A nanobody against a DUF4325 domain protein, edit by edit

A leucine sat on a helix of the target, with a glutamate one turn to one side and an asparagine one turn to the other: a greasy spot between polar neighbours. The target was a DUF4325 domain-containing protein from Candidatus Nitrosocosmicus sp. SS, and the binder was a 121-residue nanobody.

Target: MNMSNIPIISIKDSISPHLAIRKSVISFFEKDIIHNPSYQLKIDFSEVKSISHSFANQYLLSKKDVNKEINEINMPSNVAEMISLAQNAIDSPKRTEPIADQEIPTEELKQS

Starting nanobody: QVQLQESGGGLVQAGGSLRLSCAASGRSVSSMPMGWYRQAPGKERELVATILTSGFLFYADSVRGRFTIARDNAKNTVYLQMNSLNPEDTAVYYCNAKVFPGGSIAAEDYWGQGTQVTVSS

Backbone model:
């Protein structure tokens, strides 16, 4: 169903093509989400180039805390993968700190 | 369609090592996030390790430093090397692949049938 009057917020324009730090999530939600009068919002991930695990984790925590229906659109696959991973880590009985904020080793078998 | 088949489970003494394999078909392991989950009797399935298409690695705290996930693109297989095993690692281990068909976080999950790992004291 098309809901043409739902506000669309560009996360790239509001933050950066590179979604890296928790503080930028908190600022984004305060500036663009919490005080928006609409109950329903779309967050447009067009032109996002990268996302850290710390950002994805905080994004999900901030989204859970607002009383709004938020739908993500135009999500690049790398962003979708990272957010899905962050959600799975949150849902795990033994939550973990992410490794992504450290150097990521090349997998041993990745180099053929 | 993605099909996953685990192997390499078994009985091992505490302190020992095992390597689990997950052979994939239908899609390249380099084109989708691959992961390992485990489920002990009476407990919920928990995430153990993930490798994203980018090569980003994630490990649960309980296995960090002891387990290593890796993929072999030529064999279309993902491995979980498990070292320094203890009885609390006893569980059925499941291989997982995620495919994202749209521009959203909704994923299609594909699971293997699981392989039993039993660590005796």
């Amino acid at each position: 169903m098309n809901m043409s009057n739902i506000p669309i917020i560009s996360i790239k324009d509001s933050i950066s093509p590179h979604l890296a730090i928790r503080k930028s999530v908190i600022s984004f939600f305060e500036k663009d989400i919490i005080h928006n009068p609409s109950y329903q919002l779309k967050i447009d991930f067009s032109e996002v180039k990268s996302i850290s695990h710390s950002f994805a984790n905080q994004y999900l925590l901030s989204k859970k805390d607002v009383n709004k229906e938020i739908n993500e659109i135009n999500m690049p696959s790398n962003v979708a993968e990272m957010i899905s991973l962050a959600q799975n880590a949150i849902d795990s009985p033994k939550r973990t700190e992410p490794i992504a904020d450290q150097e990521i080793p090349t997998e041993e078998l990745k180099q053929s | 369609q993605v099909q996953l088949q685990e192997s390499g489970g078994g009985l091992v003494q505490a302190g020992g090592s095992l390597r689990l394999s997950c052979a994939a078909s239908g899609r390249s392991v380099s084109s989708m996030p691959m992961g390992w989950y485990r489920q002990a009797p009476g407990k919920e399935r928990e995430l153990v390790a993930t490798i994203l298409t980018s090569g980003f690695l994630f490990y649960a705290d309980s296995v960090r430093g002891r387990f290593t996930i890796a993929r072999d693109n030529a064999k279309n297989t993902v491995y979980l090397q498990m070292n320094s095993l203890n009885p609390e690692d006893t569980a059925v281990y499941y291989c997982n692949a995620k495919v994202f068909p749209g521009g959203s976080i909704a994923a299609e999950d594909y699971w293997g049938q699981g392989t039993q790992v039993t660590v005796s004291s």

Numbering runs sequentially along each chain, without an antibody scheme. All structures and effects on binding here were computed predictions, and none was measured.

That leucine was the target's Leu85, covered by Thr50, Leu52, Phe56 and Phe58 of the nanobody's CDR2. The target's Glu81 and Asn88 hydrogen bonded to the binder's Thr53 and Tyr37, respectively. Each mutant was made from the parent sequence, the best design so far, and compared with it.

The F58G mutant scored below the parent sequence. Phe58 had rested against the target's His53, Leu85 and Ala89, whereas glycine kept no lasting contact. The binder shifted, and its Tyr37, Glu46 and Leu52 lost their respective holds on the target's Asn88, Pro93 and Leu85.

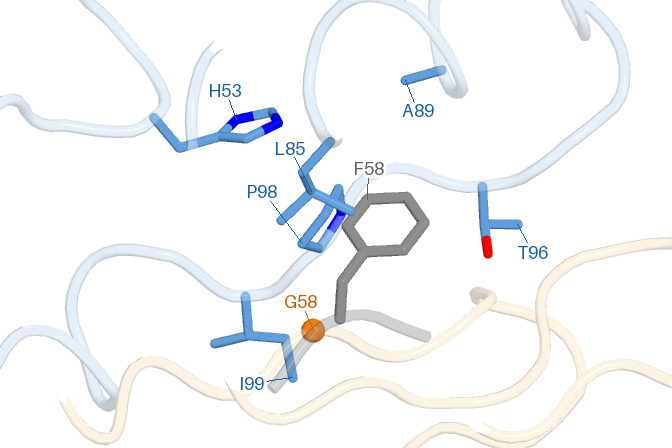
F58G near the target's His53, Leu85 and Ala89, with the old side chain gray, the new one orange and target residues blue. The close-ups each come from a single predicted structure, whose polar contacts are dashed; only those that persist from model to model count as bonds in the text.

F58L was predicted to bind more weakly. Leucine reached only the target's Leu85, and the binder's framework slipped off the target's Asn88 and Pro93. Hydrophobicity alone seemed insufficient here, perhaps because a broad ring helped seat the nanobody.

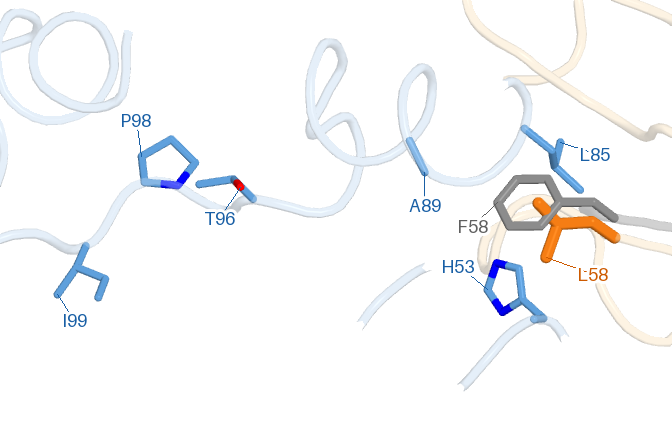
F58L beside the target's His53, Leu85 and Ala89.

G55T with F100Y scored far below the parent sequence. Gly55 had grazed the target's Pro105, and Phe100 in CDR3 had lain across the target's Ala80, Glu81 and Ser84. The mutant had no reliable bound structure, and either edit could have been responsible.

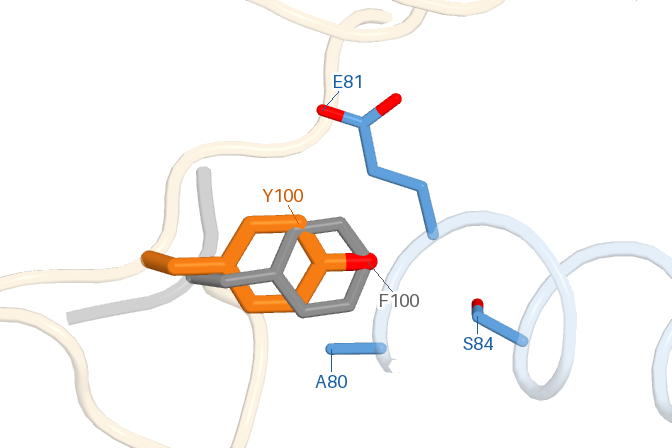
F100Y, laid onto the earlier pose, with the target's Ala80, Glu81 and Ser84.

L57F was predicted to bind much more weakly. Leu57 had leaned on the target's Pro105, but with phenylalanine the nanobody could not be placed with confidence. That modest contact did not explain so large a drop.

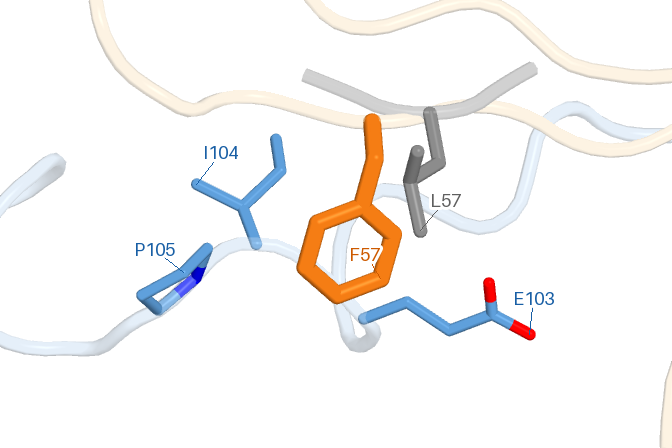
L57F near the target's Glu103, Ile104 and Pro105.

T53H fell far below the parent sequence. Like threonine, histidine lay against the target's Glu81 and hydrogen bonded to it, including through the backbone. The binder moved, but the contacts themselves offered no explanation.

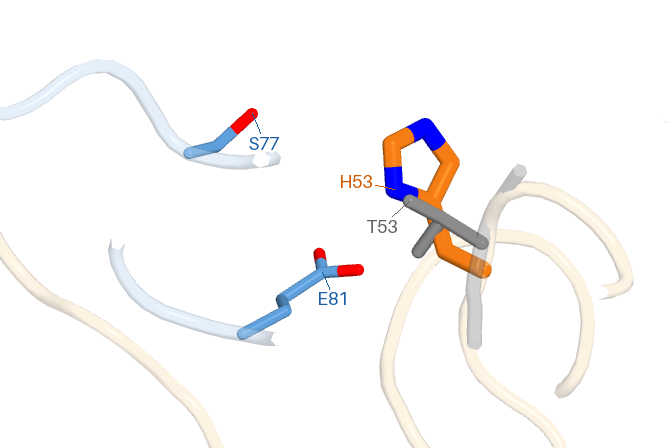
T53H with the target's Ser77 and Glu81.

Predicted binding was much weaker for L52V. Leu52 had nestled among the target's Glu81, Met82 and Leu85, and the mutant found no dependable position. Valine is one carbon smaller and may have been too short to fill that space.

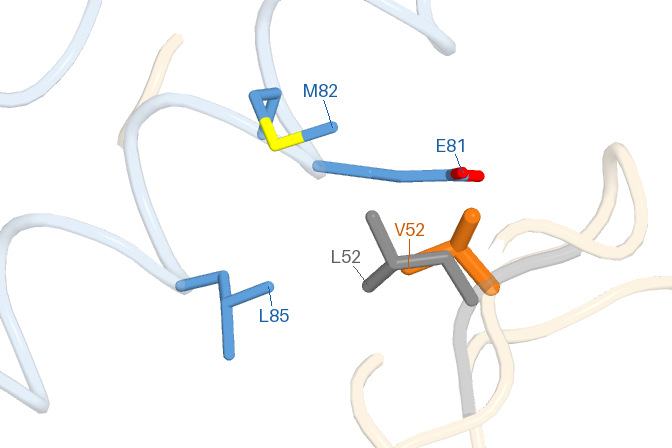
L52V facing the target's Glu81, Met82 and Leu85.

G55Q and F56Q together scored far below the parent sequence, with no trustworthy complex. Phe56 had covered the target's His53, Met82, Leu85 and Ile104, a largely nonpolar patch that would be expected to suit glutamine poorly. Gly55 changed too, however, so the cause stayed uncertain.

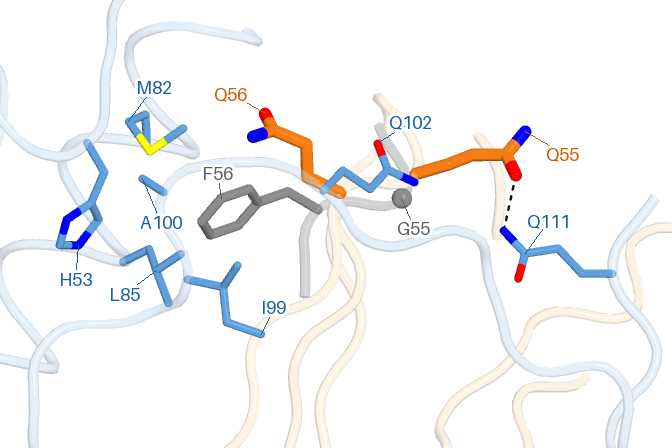
F56Q and G55Q near the target's His53, Met82 and Leu85.

L52I scored about level with the parent sequence, which stayed in place. Isoleucine kept leucine's contacts with the target's Glu81, Met82 and Leu85. The binder's Glu46 left the target's Pro93, while its Asp61 met the target's Arg95 and its Arg64 came near that same positive charge. Since isoleucine branches like valine but matches leucine in size, size probably mattered more than branching.

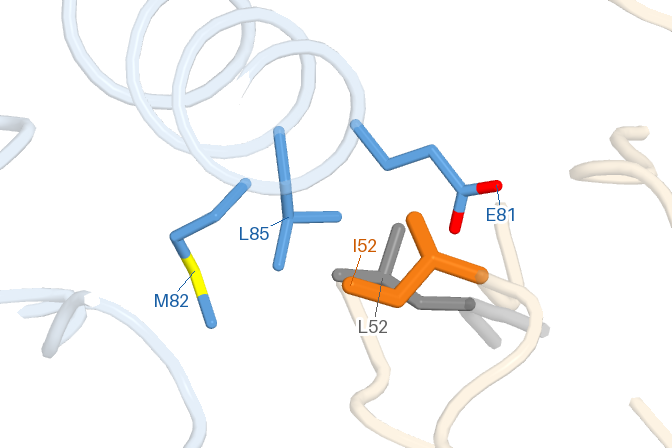
L52I against the target's Glu81, Met82 and Leu85.

Y59R was predicted to bind far more weakly. Tyr59 had only brushed the target's Ile99, while arginine formed a salt bridge with the target's Asp101. But the binder moved, parting its Glu46 from the target's Pro93 and breaking the backbone hydrogen bond from its Gly103 to the target's Asn74. The new charge pair apparently could not make up for the rearrangement.

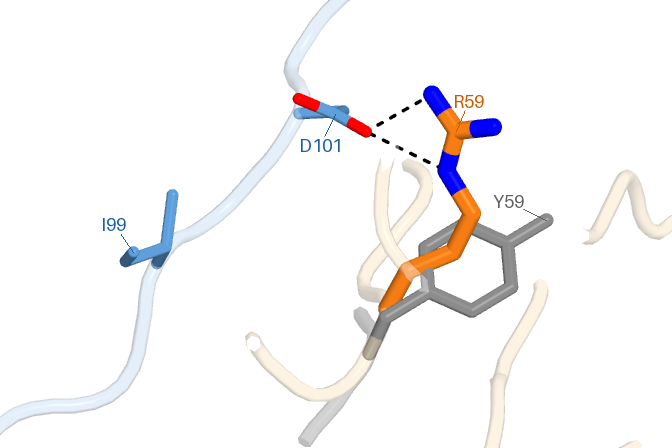
Y59R with the target's Ile99 and Asp101.

G55V scored far below the parent sequence. Glycine had made only a glancing contact with the target's Pro105, yet valine left no credible bound arrangement. The loop may have needed glycine's small size or backbone freedom, which could also account for both earlier double mutants at this position.

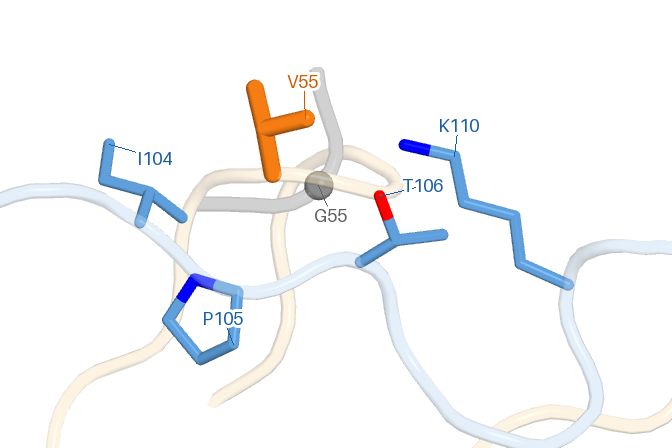
G55V, laid onto the earlier pose, near the target's Ile104, Pro105 and Thr106.

F58Y with A106D scored above the parent sequence and replaced it. Tyr58 kept a ring on the target's Leu85 and Ala89, though not on His53, and the binder's Leu47 gained a backbone hydrogen bond to the target's Ser92. Neither alanine nor aspartate at binder position 106 touched the target consistently. The gain could not be assigned to either edit alone.

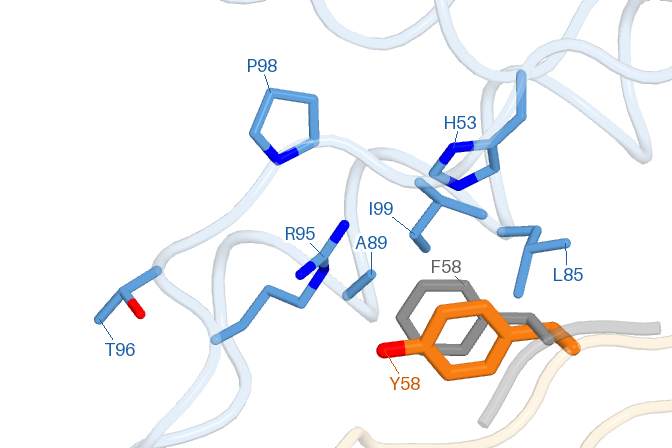
F58Y beside the target's His53, Leu85 and Ala89.

P33A with Y58F left predicted binding about unchanged, and neither was carried forward. Alanine touched the target's Glu81 as proline had, while the restored phenylalanine traded the target's Ala89 for His53 and stayed on Leu85. The binder's Phe100 and Gly102 gained backbone hydrogen bonds to the target's Ser77. Either ring seemed workable at 58, though the accompanying edit blurred the comparison.

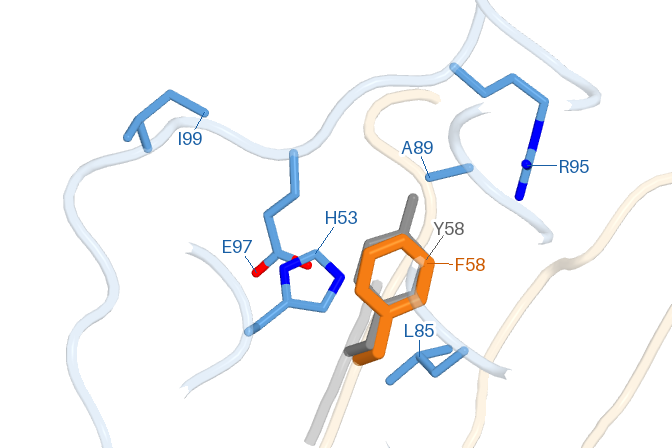
Y58F with the target's His53, Leu85 and Ala89.

T53R with F56M landed far below the parent sequence, and its placement was unreliable. Thr53 had bonded to the target's Glu81, and Phe56 had covered the target's His53, Met82 and Leu85. Arginine near glutamate is attractive in principle, but its bulk, the loss of the ring, or both may have outweighed that.

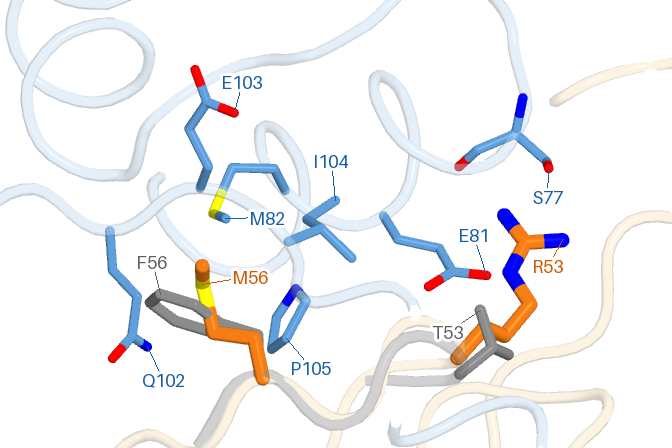
F56M and T53R, laid onto the earlier pose, near the target's Ser77, Glu81 and Met82.

L57Y was predicted to bind more weakly. In this parent sequence Leu57 had no persistent target contact, and tyrosine made none either. The binder shifted, but the contacts gave no reason for the loss.

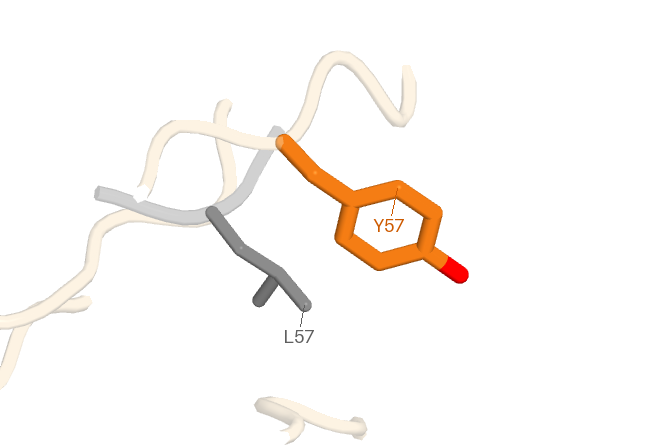
L57Y, with no target residue close enough to be drawn.

K98Q was predicted to bind more tightly and became the parent sequence. Lys98 in CDR3 had only skimmed the target's Ser84 and Asn88, whereas glutamine hydrogen bonded to Ser84 as the binder adjusted. A neutral amide probably suited this polar, uncharged spot better than a long, positive side chain.

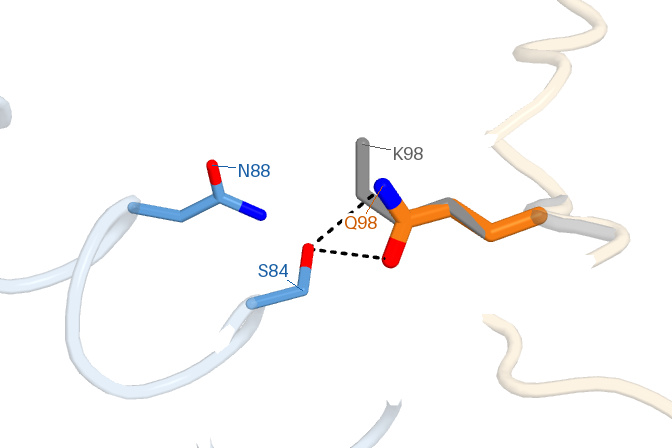
K98Q by the target's Ser84 and Asn88, with the old binder laid onto the new pose.

F56Y with S104T scored about the same as the parent sequence and was not kept. Phe56 had by now been touching the target's His53, Met82, Leu85 and Gln111, and tyrosine retained Met82 and Leu85. Thr104 brushed the target's Met75 and Ala80, as serine had, and also its Glu72.

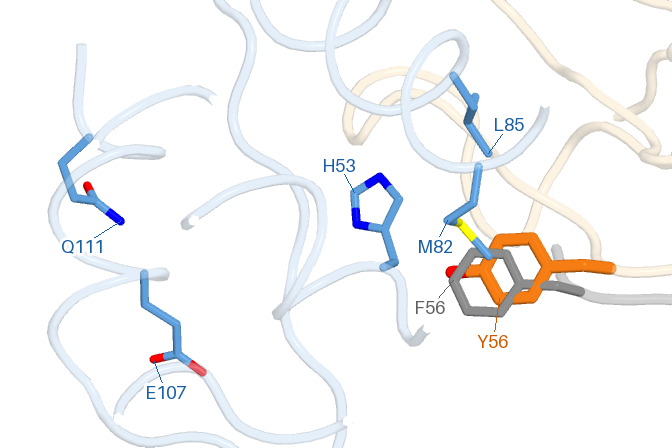
F56Y among the target's His53, Met82, Leu85 and Gln111.

S104T alone also made no clear difference to the prediction and was dropped. Threonine again added only a faint touch on the target's Glu72 to those on Met75 and Ala80. With this edit neutral, the previous mutant suggested that tyrosine was tolerated at binder position 56.

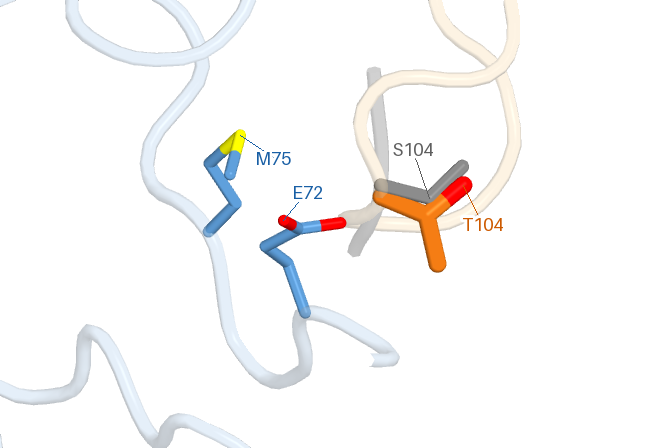
S104T near the target's Glu72 and Met75.

F56L scored far below the parent sequence. Leucine gave up the ring's hold on the target's His53, Leu85 and Gln111, and merely grazed its Met82, Ile99 and Ala100. The binder's Asp61 found the target's Thr96, but its Leu47 lost the target's Ala89 and Ser92, and its Leu52 lost Met82. An aromatic ring at 56 appeared to steady the wider interface.

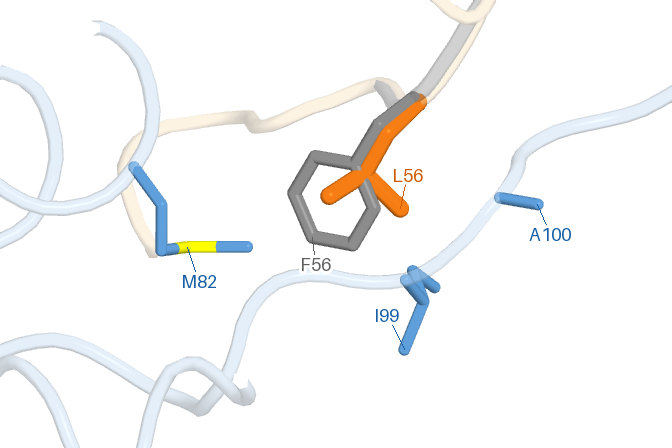
F56L near the target's Met82, Ile99 and Ala100, with the old binder laid onto the new pose.

The best design carried F58Y, K98Q and A106D. It scored far above the starting nanobody, and its interface was predicted with confidence.

Final nanobody: QVQLQESGGGLVQAGGSLRLSCAASGRSVSSMPMGWYRQAPGKERELVATILTSGFLYYADSVRGRFTIARDNAKNTVYLQMNSLNPEDTAVYYCNAQVFPGGSIDAEDYWGQGTQVTVSS

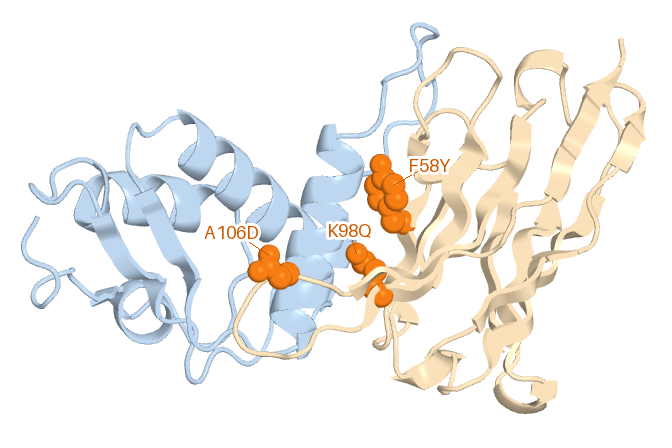
The final complex, with the target pale blue, the binder pale orange and side chains that differ from the start as orange spheres.

Overall, the predictions favored broad nonpolar cover over the target's Leu85 and its neighbours His53, Met82 and Ala89. That meant leucine or isoleucine at binder position 52, and phenylalanine or tyrosine at both 56 and 58. Around this core they favored neutral hydrogen bonding partners, with Thr53 for the target's Glu81 and Gln98 for its Ser84.

The best model also kept the binder's Tyr37 on the target's Asn88, Glu46 on Pro93, Leu47 on Ser92, Gly103 on Asn74 and Ile105 on Met75 and Ile83, none of them edited directly. The binder's Phe100 still covered the target's Ala80, Glu81 and Ser84, and its Asp106 came along without a demonstrated role.

The predictions argued against shrinking the side chain at binder position 52, removing the rings at 56 or 58, enlarging Thr53, replacing Gly55, or putting an aromatic residue at 57. They also disfavored arginine at 59, whose new salt bridge came with the loss of established contacts.